Nanobody recognition of a helix-turn-helix protein from Pontibacter

This site on a Pontibacter helix-turn-helix domain-containing protein posed a mixed chemical problem. Its helices and loops presented nonpolar side chains, which favor burial, alongside arginines and exposed backbone groups, which need polar partners once water is displaced. A binder had to accommodate both.

Target sequence: MLTPHKTISVPQQLGIKLSYLAEQLDCTNETLLNNIKRDPKHRLYLKAFKIGPKEYRVNWEDAVDFIRRNTVGVEINLQQPEFKKSA

Starting nanobody sequence: EVQLVESGGGLVQPGGSLRLSCAASGFTFSTYAMAWFRQAPGKEREFVAESLIVDRPYYGASVVGRFTMSRDDSKNTVYLQMNSLRAEDTAVYYCAALRVNSFSGDYDYWGQGTLVTVSS

A model of the two together, with the target as the first chain:
């Protein structure tokens, strides 16, 4: 559970790991998995895409939307991805 | 001791209006999201509305445009203005509270409910 006035870092990438988002939101992976499975009309619904069994990723815009809908007094810091690895 | 007490339910004709109230005590009201749910007989409990802060309520798709939620932190009270009521709005309406910035969806406190019946 986040305290008011906390800043959350969201990298501007298409496939944020669920574990990264859980760490930023100070919650468990299981909590976010439950939110992915909710009815899409629920405010706690987290839009994600599946890349394997039990493996989900979240686009940065969907992460920002989820945070904005569900927090009070929290700031979002949009970051460029820090990874500079050759393909 | 936490208490959530709903009031304002009753019998109303289709197209009519009702205003529900929920008076809260026993916790710091300003640190809680307040919500309305409803449950019709034999159906699962349905999300109706939630206010995380005074000026930003969320609504369920079945009620958006017809219901308006408000909260008055100075009176520890939330309201649900229900307009253009339909038979399918018949349900027991519950007030609920969840500490802000929680993502579990497990509301901490629930009221006893108030019955709304929409019938000709």
């Amino acid at each position: 559970m986040l305290t008011p006035h906390k800043t959350i870092s969201v990298p501007q990438q298409l496939g944020i790991k669920l574990s990264y988002l859980a760490e930023q939101l100070d919650c468990t992976n299981e909590t976010l998995l439950n939110n992915i499975k909710r009815d899409p009309k629920h405010r706690l619904y987290l839009k994600a895409f599946k890349i394997g069994p039990k493996e989900y990723r979240v686009n940065w815009e969907d992460a920002v939307d989820f945070i904005r809908r569900n927090t009070v007094g929290v700031e979002i810091n949009l970051q460029q991805p820090e990874f500079k690895k050759s393909a | 001791e936490v208490q959530l007490v709903e009031s304002g339910g009753g019998l109303v004709q289709p197209g009519g209006s009702l205003r529900l109230s929920c008076a809260a005590s026993g916790f710091t009201f300003s640190t809680y999201a307040m919500a309305w749910f409803r449950q019709a007989p034999g159906k699962e409990r349905e999300f109706v509305a939630e206010s995380l802060i005074v000026d930003r309520p969320y609504y369920g798709a079945s009620v958006v445009g017809r219901f308006t939620m408000s909260r008055d932190d100075s009176k520890n009270t939330v309201y649900l203005q229900m307009n253009s009521l339909r038979a399918e709005d018949t349900a027991v309406y519950y007030c609920a509270a969840l500490r802000v910035n929680s993502f579990s969806g497990d509301y901490d406190y629930w009221g006893q409910g108030t019955l709304v019946t929409v019938s000709s």

All structures were modeled, so every effect on binding described here is a prediction rather than a measurement. Residues are numbered sequentially along each chain, without an antibody numbering scheme.

The starting nanobody engaged the target through two loops, CDR2 and CDR3. Each variant was made from the baseline, the best design up to that point, and compared with it. Every change was to the nanobody.

(1) Changing valine 100 to leucine in CDR3 was predicted to improve binding. Both side chains packed against the target's Val72, and the extra carbon of leucine may have given a closer nonpolar fit. This variant became the baseline.

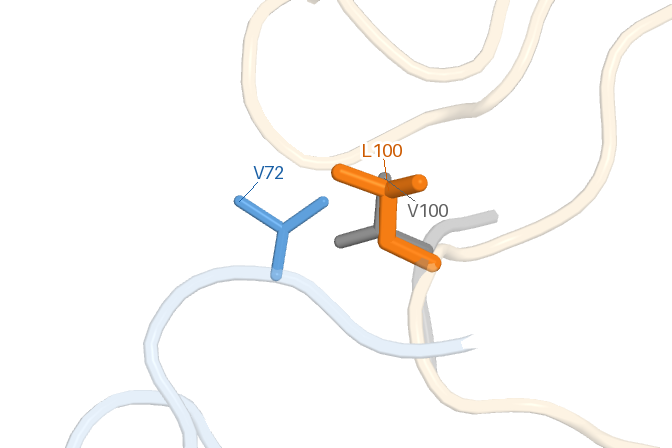
Valine 100 to leucine beside target Val72, with the old side chain gray, the new one orange and the target blue. Here and below, any dashes link polar atoms that lie close in one sampled model; some don't hold up in repeat predictions, and the text doesn't count them.

(2) With leucine 52 changed to phenylalanine in CDR2, the nanobody was less likely to bind, by the model. The ring kept leucine's contacts with target Arg43 and Asn70 and added Arg69, while the nanobody's Tyr58 gained target Lys41 and His42. However, the nanobody's Arg56 lost hydrogen bonds to the backbone of target Arg68 and Thr71, and its Phe103 lost contact with target Cys27. The larger ring may have disturbed the fit.

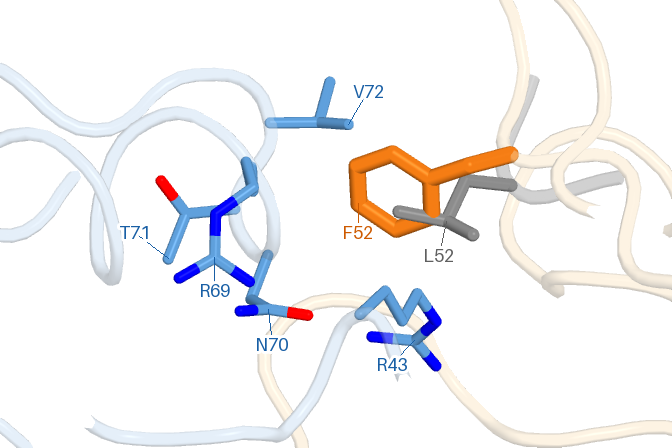
Leucine 52 to phenylalanine, with target Arg43, Arg69 and Asn70.

(3) Changing asparagine 101 to glycine in CDR3 gave much worse predicted binding, with no reliable model of the complex. Asn101 had packed against target Leu2 and Thr71, paired its backbone with that of Leu2, and hydrogen-bonded to the backbone of Val72. Glycine removed the amide side chain and probably loosened the loop.

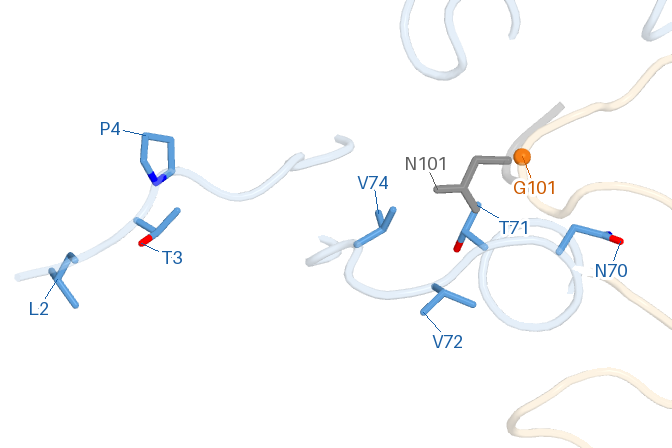
Asparagine 101 to glycine, with target Leu2, Thr71 and Val72.

(4) The change of phenylalanine 103 to valine in CDR3 made binding far less likely, by the model, and left the nanobody's placement uncertain. Phe103 had nestled among target Leu2, Leu25, Cys27, Leu44, Phe66, Asn70 and Thr71, with its backbone hydrogen-bonded to Asn35. Valine was presumably too short to fill this largely nonpolar pocket.

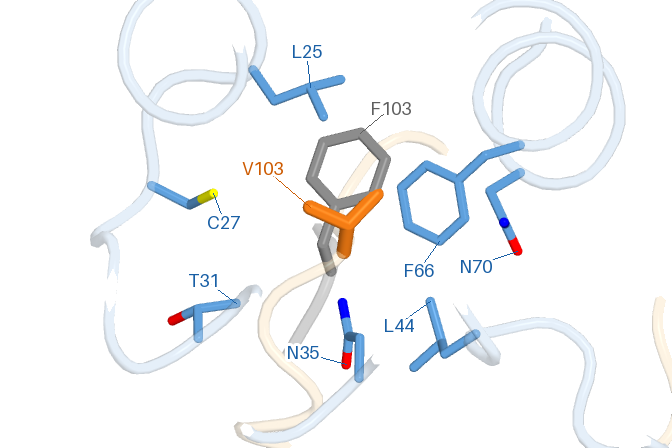
Phenylalanine 103 to valine, with target Leu25, Cys27, Leu44 and Phe66.

(5) A variant combining isoleucine 53 to leucine in CDR2 with leucine 98 to tryptophan in CDR3 was predicted to bind much worse. Ile53 had packed against target Val72, whereas Leu98 had only grazed Arg43. No dependable complex emerged, and the effects of altered branching at 53 and added bulk at 98 could not be separated.

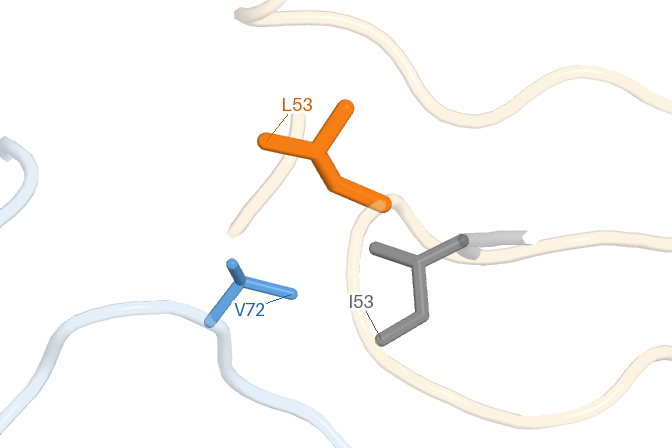
Isoleucine 53 to leucine beside target Val72.

(6) Changing phenylalanine 103 to histidine made the nanobody far less likely to bind, by the model, which could not place it with confidence. Histidine retained an aromatic ring, but a smaller and more polar one. Together with the valine result, this suggested that the pocket lined by target Leu25 and Phe66 needed both bulk and nonpolar character.

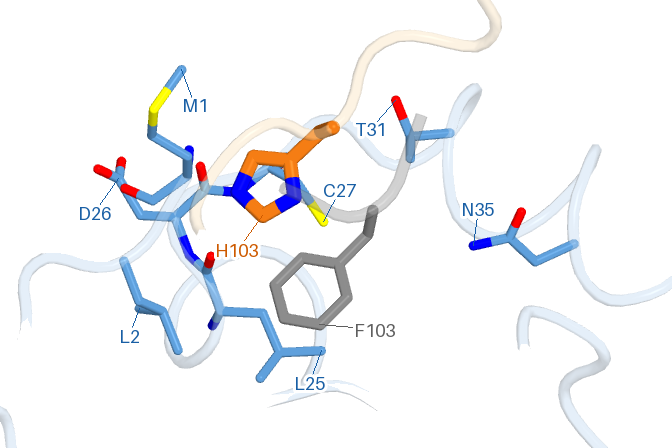
Phenylalanine 103 to histidine, overlaid on the baseline pose, with target Leu2, Leu25 and Cys27.

(7) With leucine 100 changed to methionine, predicted binding was much worse and the arrangement of the complex was unresolved. Methionine is also nonpolar, but its flexible, unbranched chain may have suited target Val72 less well than valine or leucine. That contact alone did not explain so large an effect.

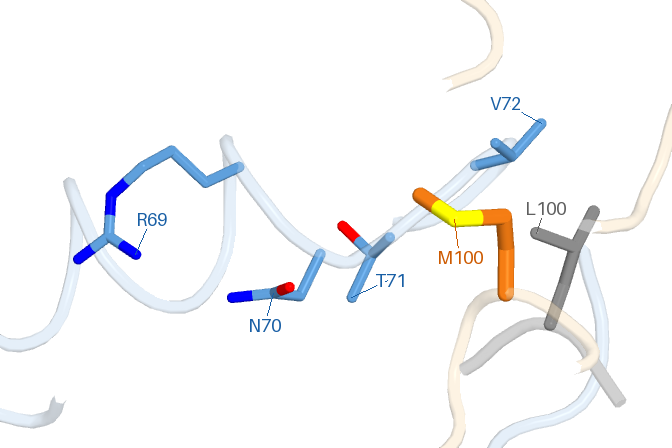
Leucine 100 to methionine, with target Thr71 and Val72.

(8) The variant with asparagine 101 changed to arginine was predicted to bind far worse and had no convincing docked structure. Arginine can donate hydrogen bonds, but it was probably too long for the space between target Leu2, Thr71 and Val72. Like glycine, it lacked the compact amide that had fitted there.

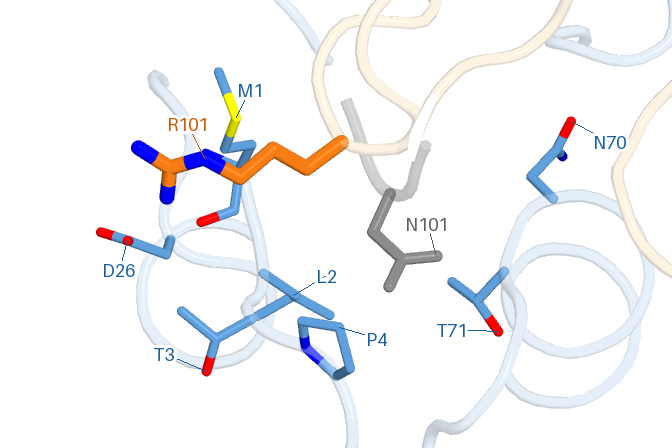
Asparagine 101 to arginine, overlaid on the baseline pose, with target Leu2, Asn70 and Thr71.

(9) Changing arginine 99 to threonine and phenylalanine 103 to histidine, both in CDR3, made binding much less likely, by the model. Arg99 had lain against target Met1, but the variant gave no trustworthy structure for comparison. Histidine alone had already caused a large predicted loss, so the effect of threonine remained unknown.

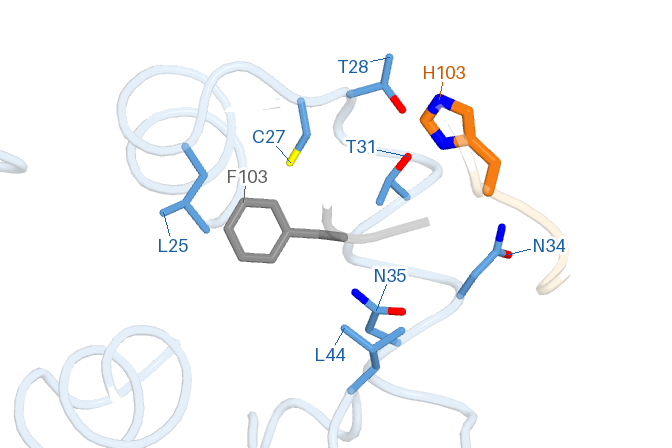
Phenylalanine 103 to histidine, overlaid on the baseline pose, with target Leu25, Cys27 and Leu44.

(10) Predicted binding was far worse after the change of leucine 100 to arginine, and no binding mode was well defined. A long, charged side chain was probably a poor partner for target Val72. The residues tried here pointed to a preference for compact, branched hydrocarbons.

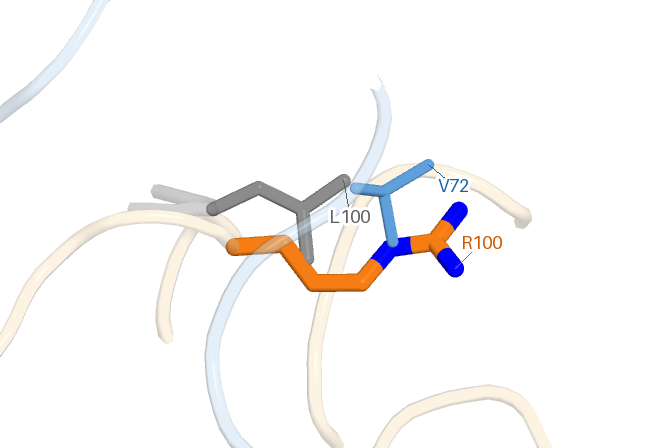
Leucine 100 to arginine beside target Val72.

(11) With arginine 56 changed to leucine in CDR2, the nanobody was much less likely to bind, by the model, and could not be reliably positioned. Arg56 had hydrogen-bonded to the backbone of target Arg68, Arg69 and Thr71, at the end of a helix. Exposed carbonyls at such a point suit a positively charged donor, a role that leucine could not fill.

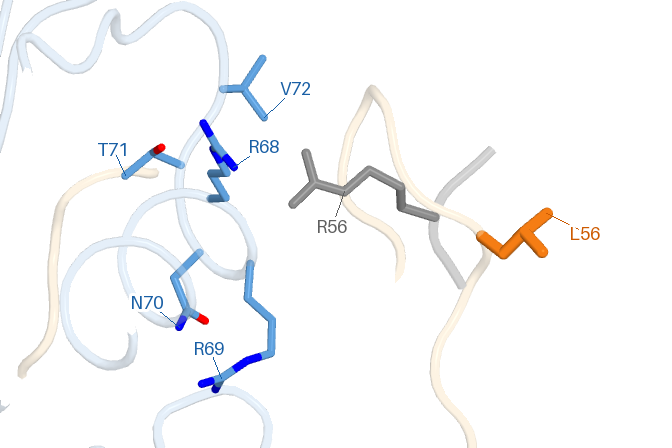
Arginine 56 to leucine, overlaid on the baseline pose, with target Arg68, Arg69 and Thr71.

(12) Changing leucine 98 to alanine left predicted binding about the same. Either residue only brushed target Arg43. Elsewhere, the nanobody's Tyr58 gained contacts with target Lys41 and His42, and its Asn101 formed a backbone hydrogen bond with Asn70. Its Leu52 and Ile53 lost contact with target Asn70 and Val72, respectively, and its Arg56 lost the bond to Arg68. These shifts may have offset each other, and the baseline was kept.

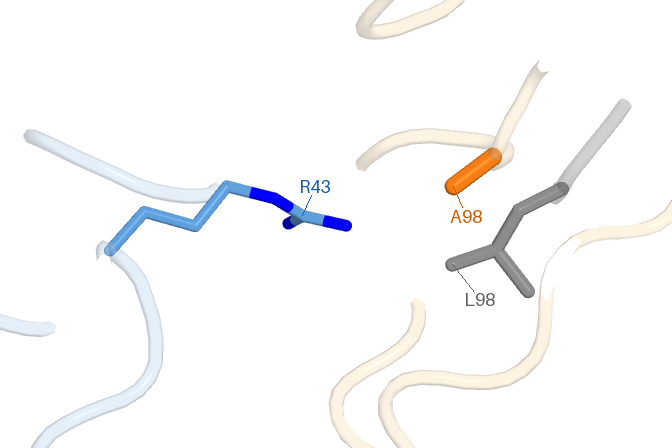
Leucine 98 to alanine near target Arg43.

(13) A variant pairing isoleucine 53 to threonine in CDR2 with serine 102 to valine in CDR3 was more likely to bind, by the model. Thr53, branched at the same carbon as isoleucine, preserved the contact with target Val72. Ser102 had only skimmed target Met1 and Leu44, whereas Val102 packed against Met1. That nonpolar contact may have helped, although neither change was tested alone. Both entered the baseline.

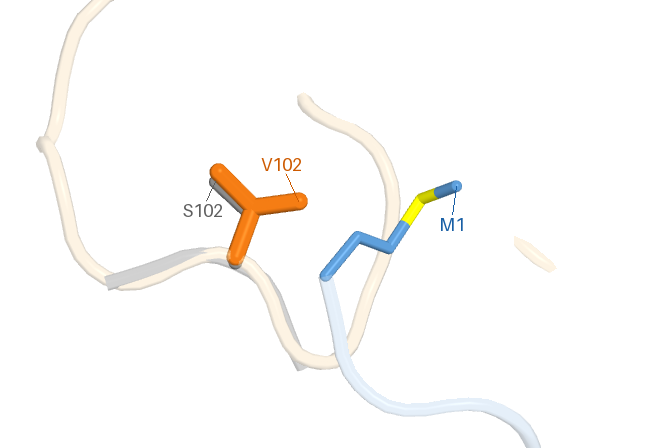
Serine 102 to valine beside target Met1.

(14) The change of alanine 33 to isoleucine in CDR1 made little difference to predicted binding. Alanine had made no consistent target contact, and isoleucine only just reached Arg43, while the nanobody's Tyr58 lost a hydrogen bond to the backbone of target Arg69. The change was not retained.

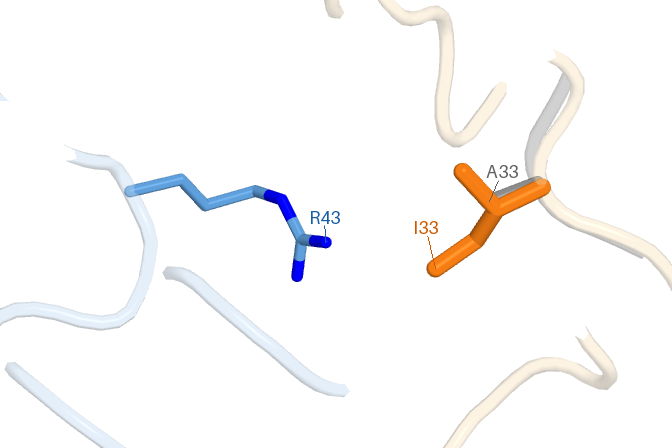
Alanine 33 to isoleucine near target Arg43.

(15) Changing leucine 52 to phenylalanine, now in the updated baseline, gave a variant predicted to bind worse. Both residues packed against target Arg43, Asn70 and Val72, so the contacts did not explain the difference. Leucine was thus preferred in both backgrounds.

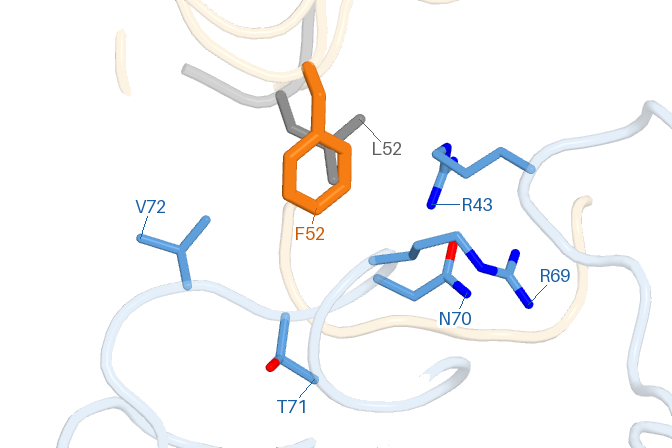
Leucine 52 to phenylalanine, with target Arg43, Asn70 and Val72.

(16) With proline 57 changed to leucine in CDR2, the nanobody was predicted to bind better. Neither residue made a lasting contact with the target. Removing proline's backbone constraint may have helped position the neighboring Arg56 and Tyr58, though the contacts gave no evidence of this. The change was carried forward.

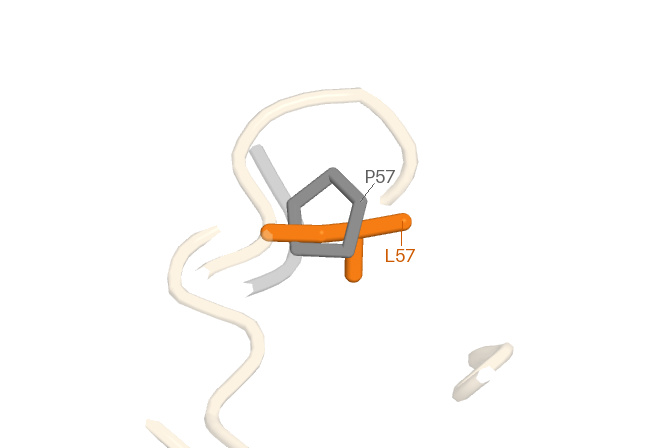
Proline 57 to leucine, with no target residue close enough to be drawn.

(17) Changing serine 104 to isoleucine in CDR3 made binding less likely, by the model. Isoleucine packed against target Thr31, but the backbone hydrogen bond from position 104 to target Arg38 disappeared, as did a bond from the nanobody's Asn101 to the backbone of target Leu2. The bulkier residue may have shifted the loop.

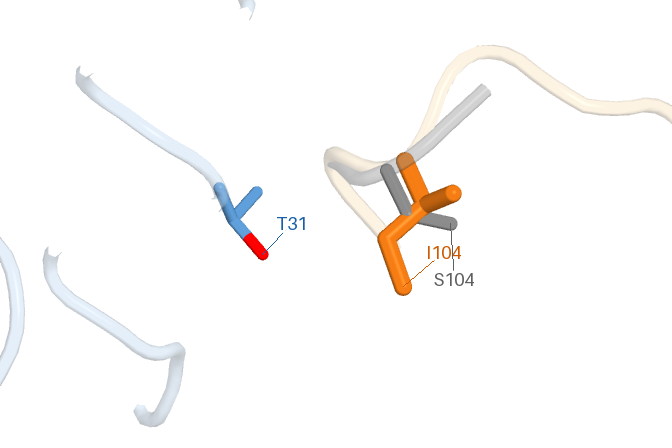
Serine 104 to isoleucine beside target Thr31.

Variant 16 was the best design overall, carrying Thr53, Leu57, Leu100 and Val102. It was predicted to bind far better than the starting nanobody, and its interface was modeled with confidence.

Final nanobody sequence: EVQLVESGGGLVQPGGSLRLSCAASGFTFSTYAMAWFRQAPGKEREFVAESLTVDRLYYGASVVGRFTMSRDDSKNTVYLQMNSLRAEDTAVYYCAALRLNVFSGDYDYWGQGTLVTVSS

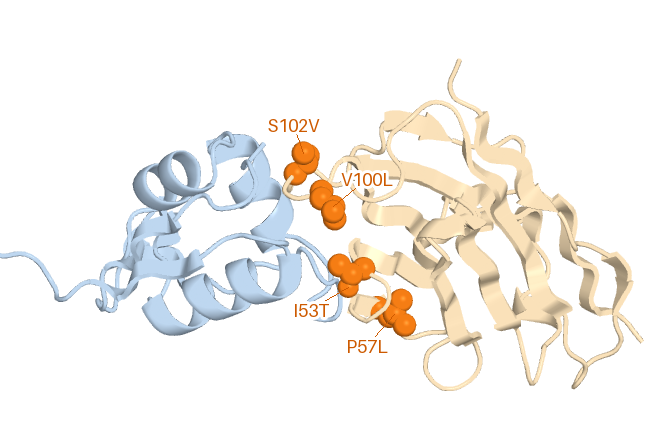
The final complex, with the target pale blue, the nanobody pale orange and the changed side chains as orange spheres.

For this target, the predictions favored a CDR3 with a large, nonpolar ring at Phe103 and a compact amide at Asn101, supported by a CDR2 in which Arg56 donated hydrogen bonds to the target backbone. The nanobody's Glu50, which formed a salt bridge with target Arg43, and Tyr58, which packed against it, were present throughout but never tested.

Around these anchors, the predictions favored leucine at 52 and 100 near target Val72, Thr53 together with Val102, serine at 104, and leucine over proline at 57. They argued against smaller or more polar residues at 103, glycine or arginine at 101, long unbranched chains at 100, a nonpolar residue at 56, and added bulk at 52 or 104.